The surface our binder covers is mostly helical, with a stretch of loop at one edge, and it mixes hydrophobic side chains with polar and charged ones. It belongs to a phage tail assembly protein from Campylobacter ureolyticus, of which we may be seeing just one domain.

Here is the target: MLKKIELEKIEHIFSDGQRVVLNAPTLAQVRKANNKNDDFDKLTSILVDMSNGAMDEVFINALPISEVTKLNQVVAKFITFDEKN

And here is the starting binder, a nanobody: QVKLEESGGGSVQAGGSLRLSCAASGHIDSILAMGWFRQVPGKEREGVARIYSIDSDTWYADSVRDRFTISQDNAKNTVYLQMNSLKLEDTAIYYCTLIDVPPFSPFLTIRVWGQGTQVTVSS

Predicted structure:
Amino acid sequence: MLKKIELEKIEHIFSDGQRVVLNAPTLAQVRKANNKNDDFDKLTSILVDMSNGAMDEVFINALPISEVTKLNQVVAKFITFDEKN
Amino acid sequence: QVKLEESGGGSVQAGGSLRLSCAASGHIDSILAMGWFRQVPGKEREGVARIYSIDSDTWYADSVRDRFTISQDNAKNTVYLQMNSLKLEDTAIYYCTLIDVPPFSPFLTIRVWGQGTQVTVSS
């Protein structure tokens, strides 16, 4: 039986100095996010899961847009393929 | 819509140095990463170096590690490649590349390519 692969993770620091740990998303978490209706719901879903619930929907919906934009780039870095890396 | 303007290519003797520059302009949502690929005619294009906008994290191909340095000026949407200790095998067309990310759609990235600049290393 194959063992679960450990996920890469980073610590993200908000502009006010708050910190959250974000884990690389699993295929299941990406699929769950992609089943949402719009891009904000997709981003919220993946952020909740990558933070293991340390950020919830209430927290994310209350974030300044500038903070959401930074989180969006962090997510994109984890999931973007680079051909012949 | 997005334009990449490369400069700094040319001819140099082995052991020499060149510095490539690439400036992005046009309609850019937000830059995830910029970097360089190279291609020798008749061979596959290969990655050289990449730098991420948000944290300046870098990646280098093994063949150029410790000889090439990538850096960025985010205020100018510009990436630089300092190429030191150049070898004959570094002769290639060097292509600047950019990955653009819509602000709220991390699953929809777009890669843009420059026209390329020739680097020729002679003995």

We number each chain sequentially, without an antibody numbering scheme. All structures and binding effects are computed, and only experiments could confirm them. Each mutant is made from the best design so far, which we call the baseline, and mutations always refer to the binder.

## Mutant 1: position 31

We begin in CDR1 with I31A, and predicted affinity falls sharply. In the baseline, Ile31 hydrogen-bonds through its backbone to the target's Gln73. Alanine has the same backbone, yet the mutant cannot be placed reliably on the target. Perhaps the larger side chain helps hold the loop in shape.

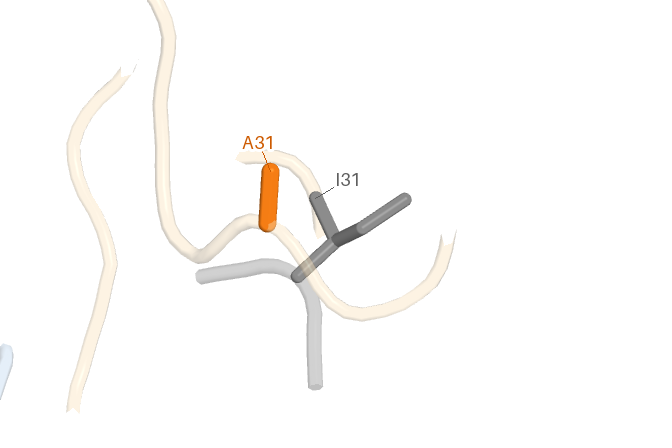
I31A, with no target residue near enough to draw; in the close-ups, old side chains are gray, new ones orange and target residues blue. Each close-up shows one of several predicted models, with close polar atoms joined by dashes; some don't hold up in repeat predictions, and the text doesn't count them.

## Mutant 2: position 103

P103R, in CDR3, leaves predicted affinity about where it was. Proline only grazes the target's Asn72, and arginine does the same, so the new charge seems to find no partner. We keep proline.

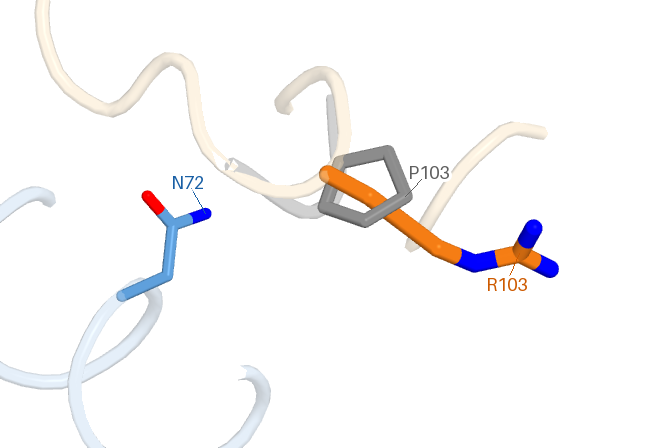
P103R beside the target's Asn72.

## Mutant 3: position 102

Next door, P102S makes the modelled interaction stronger. Both residues form a backbone hydrogen bond to the target's Asn72, so look at the neighbors. Phe104 now reaches the target's Thr69, Pro106 reaches its Ile79, and Ser105 trades a hydrogen bond with its Asp39 for simple packing. Removing proline's rigid ring may let CDR3 settle more closely. This becomes the baseline.

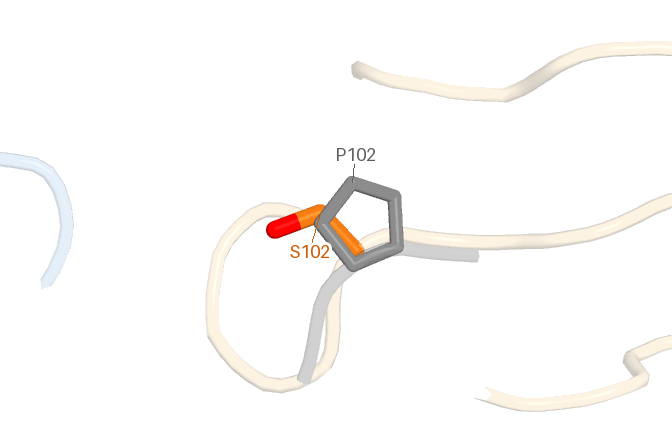
P102S, with no target residue within drawing range.

## Mutant 4: position 107

F107W, also in CDR3, is expected to enhance affinity. Phenylalanine rests against the target's Val30, Ala33, Ile46 and Ile79. Tryptophan keeps Ile79 and exchanges the others for Lys42, while the binder's Ser105 regains its hydrogen bond to Asp39. The broad indole ring plausibly suits a site where a lysine's long carbon chain borders hydrophobic residues. We carry it forward.

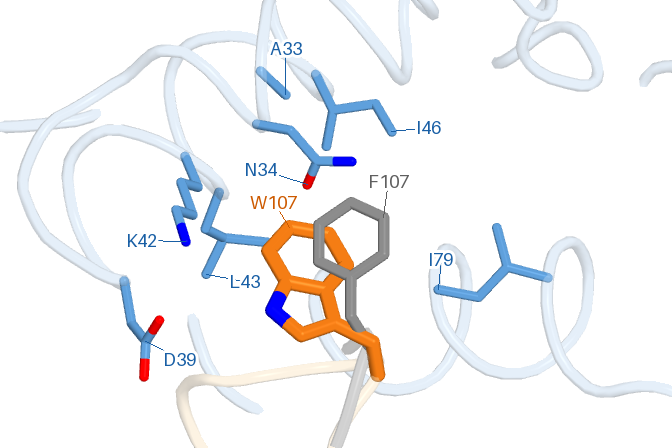
F107W among the target's Ala33, Asn34, Asp39, Lys42, Leu43, Ile46 and Ile79.

## Mutant 5: positions 30, 31 and 108

Now we combine S30L and I31V in CDR1 with L108I in CDR3, and predicted affinity is lower. Ser30 hydrogen-bonds to the target's Gln73, whereas leucine can only lean against Gln73 and Thr69. Val31 retains the backbone bond to Gln73, and position 108 makes no lasting contact either way. Leucine may suit this polar spot poorly, but we cannot separate the mutations here. The baseline stands.

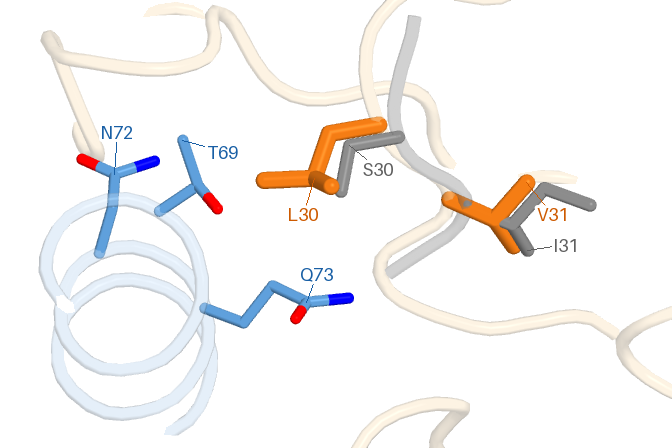
S30L and I31V near the target's Thr69, Asn72 and Gln73.

## Mutant 6: positions 50, 52 and 104

With R50K and Y52V in CDR2, plus F104L in CDR3, the modelled interaction gets weaker. Lys50 gives up arginine's salt bridge to the target's Asp82, instead touching Phe81 and Glu83 and hydrogen-bonding to the backbone of Asp82 and Asn85. Val52 keeps tyrosine's contact with the target's Lys77 and adds Phe81.

Phe104 covers the target's Phe40, Ile65, Val68 and Thr69, but leucine reaches only Phe40 and Val68. Elsewhere some contacts form and others go, including Ser105's hydrogen bond to the target's Asp39. Poorer hydrophobic coverage could contribute, though no mutation is isolated. We keep none of them.

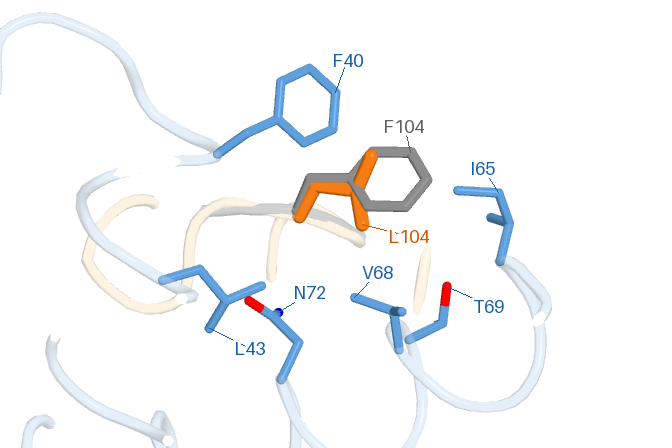
F104L against the target's Phe40, Leu43, Ile65, Val68, Thr69 and Asn72.

## Mutant 7: position 57

D57Q, in CDR2, has little effect on predicted affinity. Aspartate's salt bridge to the target's Lys77 becomes a hydrogen bond, and the binder's Trp107 picks up the target's Ala33 and Ile46. A neutral polar partner apparently serves this lysine about as well. Aspartate stays.

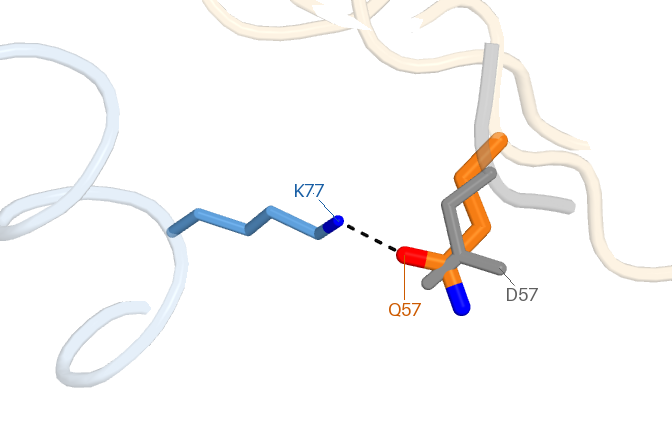
D57Q next to the target's Lys77.

## Mutant 8: position 31

On its own, I31V is computed to be roughly neutral. The backbone bond to the target's Gln73 survives. Valine is branched like isoleucine, so it may support the loop where alanine could not. This also points to S30L or L108I as the likelier problem in mutant 5. We retain isoleucine.

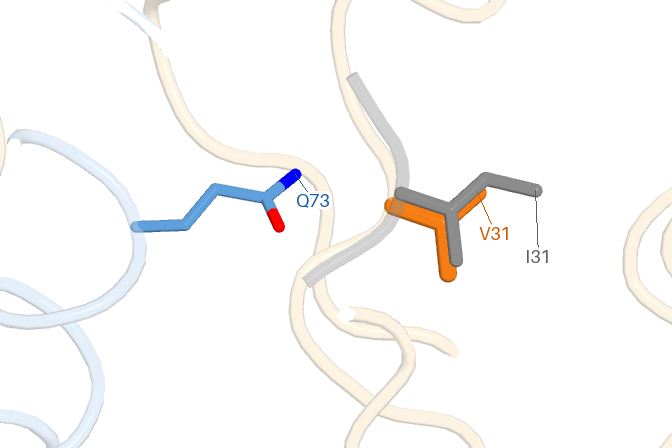
I31V alongside the target's Gln73.

## Mutant 9: position 50

Predicted affinity hardly moves with R50S. Arginine's packing and salt bridge with the target's Asp82 disappear, and serine merely brushes Asn85. That bridge seems to contribute little, perhaps because pairing charges barely repays the cost of pulling them from water. The baseline is unchanged.

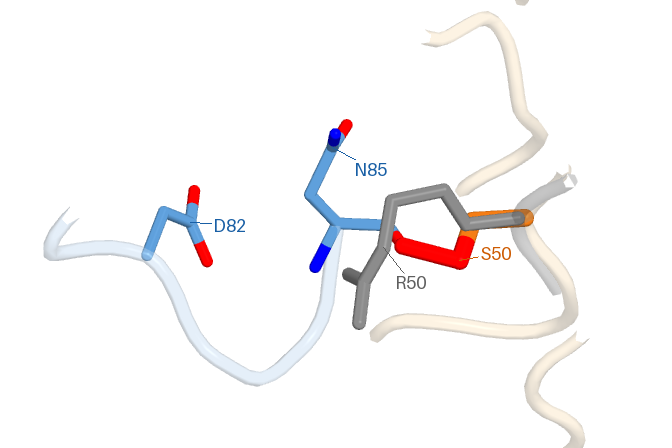
R50S with the target's Asp82 and Asn85.

## Mutant 10: position 32

Back in CDR1, L32S is expected to reduce affinity greatly. Leucine nestles against the target's Ala76, Lys77 and Thr80, and with serine no dependable binding arrangement emerges. A small polar side chain probably cannot replace that hydrophobic contact. Leucine remains.

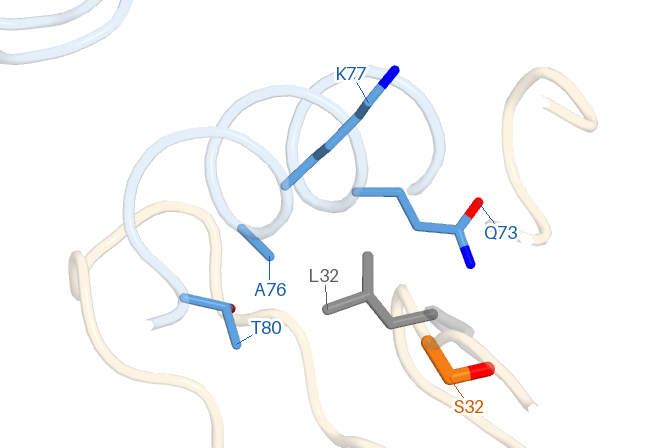
L32S, laid onto the baseline's pose, with the target's Gln73, Ala76, Lys77 and Thr80.

## Mutant 11: positions 32, 104 and 106

Taking L32S together with F104K and P106N, we find predicted affinity is much lower. The baseline's Leu32 and Phe104 make the nonpolar contacts we have seen, and Pro106 sits against the target's Leu43, Asn72, Val75, Ala76 and Ile79. All become polar or charged, and the mutant's placement is uncertain. Since L32S alone does comparable damage, we learn little about the other mutations and discard the set.

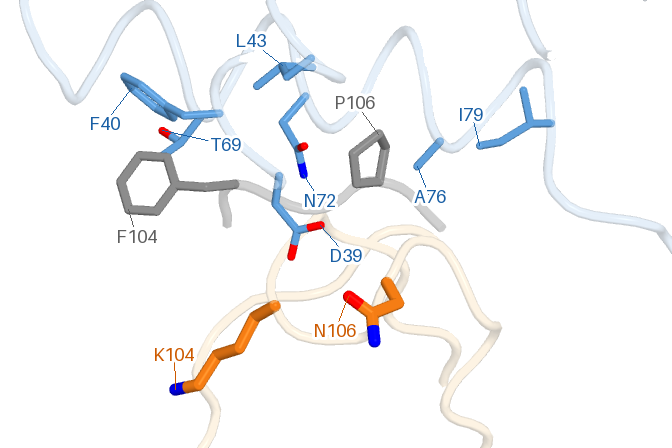
P106N and F104K, overlaid on the baseline's pose, with the target's Asp39, Phe40, Leu43, Thr69, Asn72, Ala76 and Ile79.

## Mutant 12: position 30

S30T leaves the modelled interaction about as strong as before. Threonine touches the target's Gln73 without serine's hydrogen bond, and the binder's Phe104 slips off the target's Thr69. So that bond appears dispensable, and its loss alone is unlikely to explain mutant 5. We stay with serine.

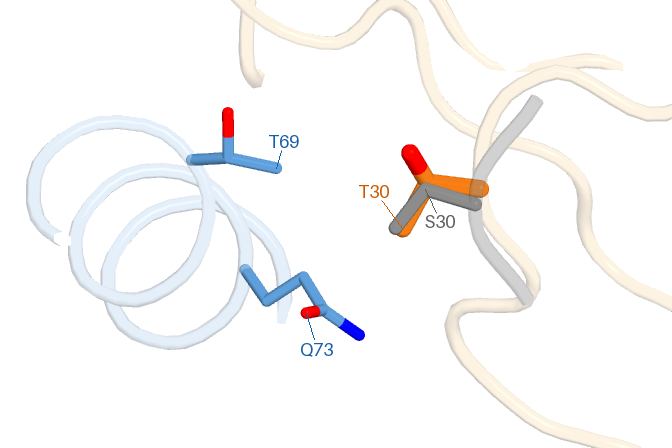
S30T near the target's Thr69 and Gln73.

## Mutant 13: positions 29, 33 and 110

Here D29L and A33S in CDR1 join I110K in CDR3, and predicted affinity rises. None of these positions touches the target consistently, before or after, so contacts do not explain the result. Loop shape or the more positive net charge might matter, but no single mutation can take the credit. The whole set enters the baseline.

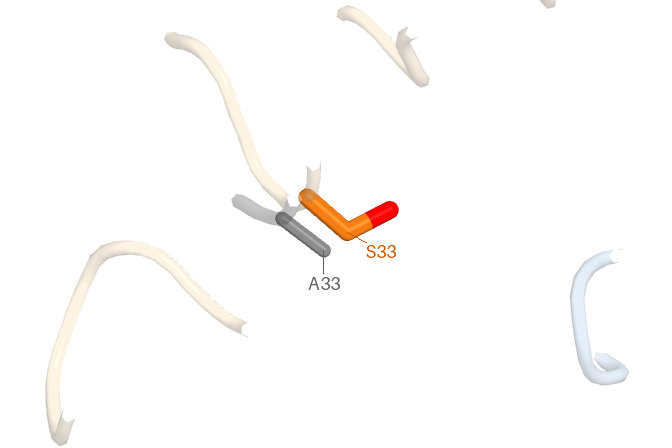
The binder's A33S, with no target residue close enough to show.

## Mutant 14: position 57

D57Y is computed to be unfavorable. Tyrosine still lies against the target's Lys77, but the salt bridge is gone and no hydrogen bond replaces it. Recall that glutamine, which made such a bond, was tolerated. We can infer that a polar interaction matters here more than the charge itself, and we keep aspartate.

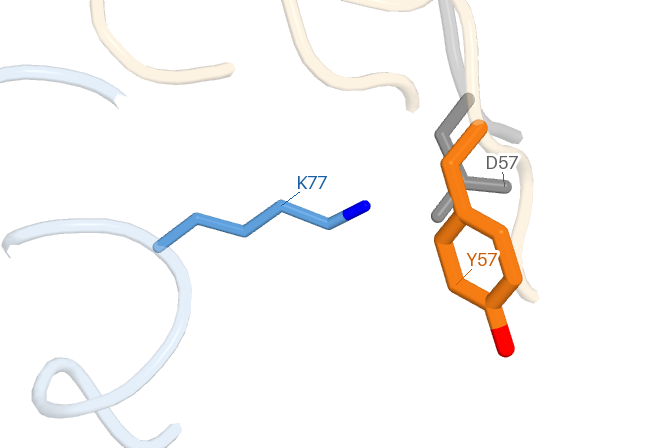
D57Y beside the target's Lys77.

## Mutant 15: position 106

With P106G, the modelled interaction gets far weaker. Proline's ring fits against the target's Leu43, Asn72, Val75, Ala76 and Ile79. Glycine offers only a backbone hydrogen bond to Asn72, and the binder's Ser105 loses its bond to Asp39. The mutation probably both uncovers a hydrophobic patch and loosens CDR3. Proline stays.

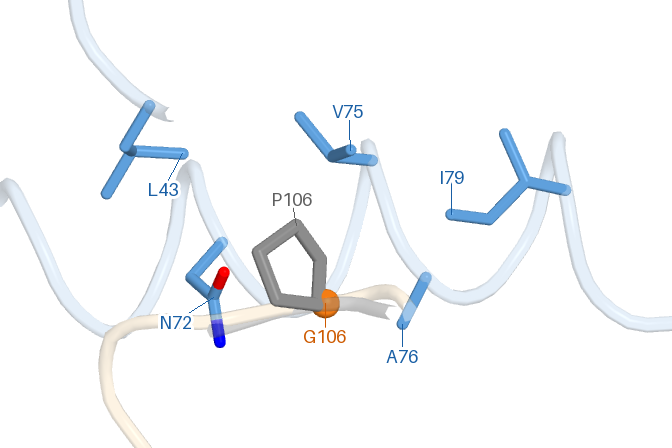
P106G facing the target's Leu43, Asn72, Val75, Ala76 and Ile79.

## Mutant 16: positions 31, 102 and 103

Combining I31Y, S102L and P103R, we see predicted affinity fall steeply. In the baseline, Ile31 hydrogen-bonds to the target's Gln73, and Ser102 and Pro103 to its Asn72, all through the backbone. The mutant yields no trustworthy arrangement. P103R was tolerated on an earlier baseline, so the bulk at 31 or 102 is suspect, though neither is tested alone. We leave all three behind.

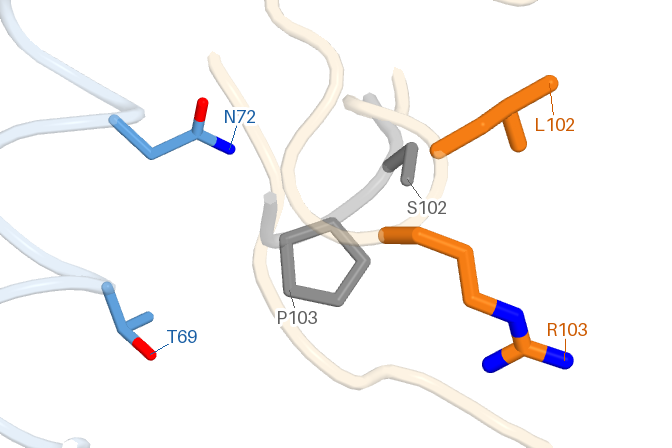
P103R and S102L near the target's Thr69 and Asn72.

## What this target wants

The best design overall is mutant 13, carrying D29L, A33S, P102S, F107W and I110K. Its predicted affinity is much higher than the starting binder's, although the modelled interface is only moderately certain.

Its sequence is: QVKLEESGGGSVQAGGSLRLSCAASGHILSILSMGWFRQVPGKEREGVARIYSIDSDTWYADSVRDRFTISQDNAKNTVYLQMNSLKLEDTAIYYCTLIDVSPFSPWLTKRVWGQGTQVTVSS

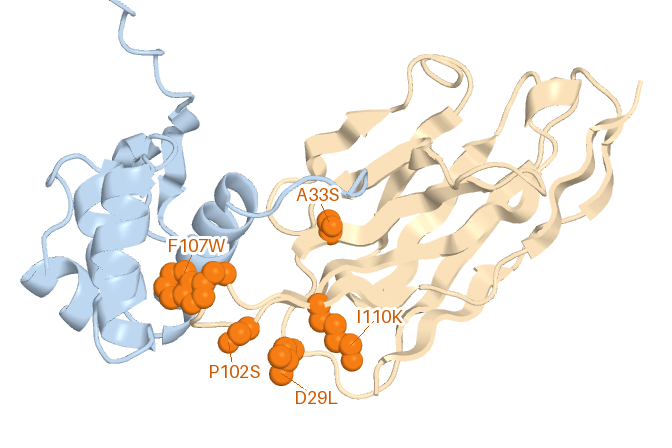
The final complex, with the target pale blue, the binder pale orange and side chains that differ from the start as orange spheres.

The predictions favor hydrophobic anchors against the target's helices. The clearest are the binder's Leu32, on Ala76, Lys77 and Thr80, and its Pro106, on the patch around Leu43, Val75 and Ile79. They prefer tryptophan to phenylalanine at 107, beside the target's Lys42. Phe104 covers the region around the target's Phe40, though its contribution is never isolated.

Around those anchors, they favor a branched hydrophobic residue at binder position 31 and serine over proline at 102, where the backbone bonds to the target's Gln73 and Asn72, respectively. Position 57 does best with a salt bridge or hydrogen bond to the target's Lys77. Positions 30, 50 and 103 allow some variation. What the predictions warn against is cutting back the side chains at 31, 32 or 106 to very small ones, or replacing the polar interaction at 57 with packing alone.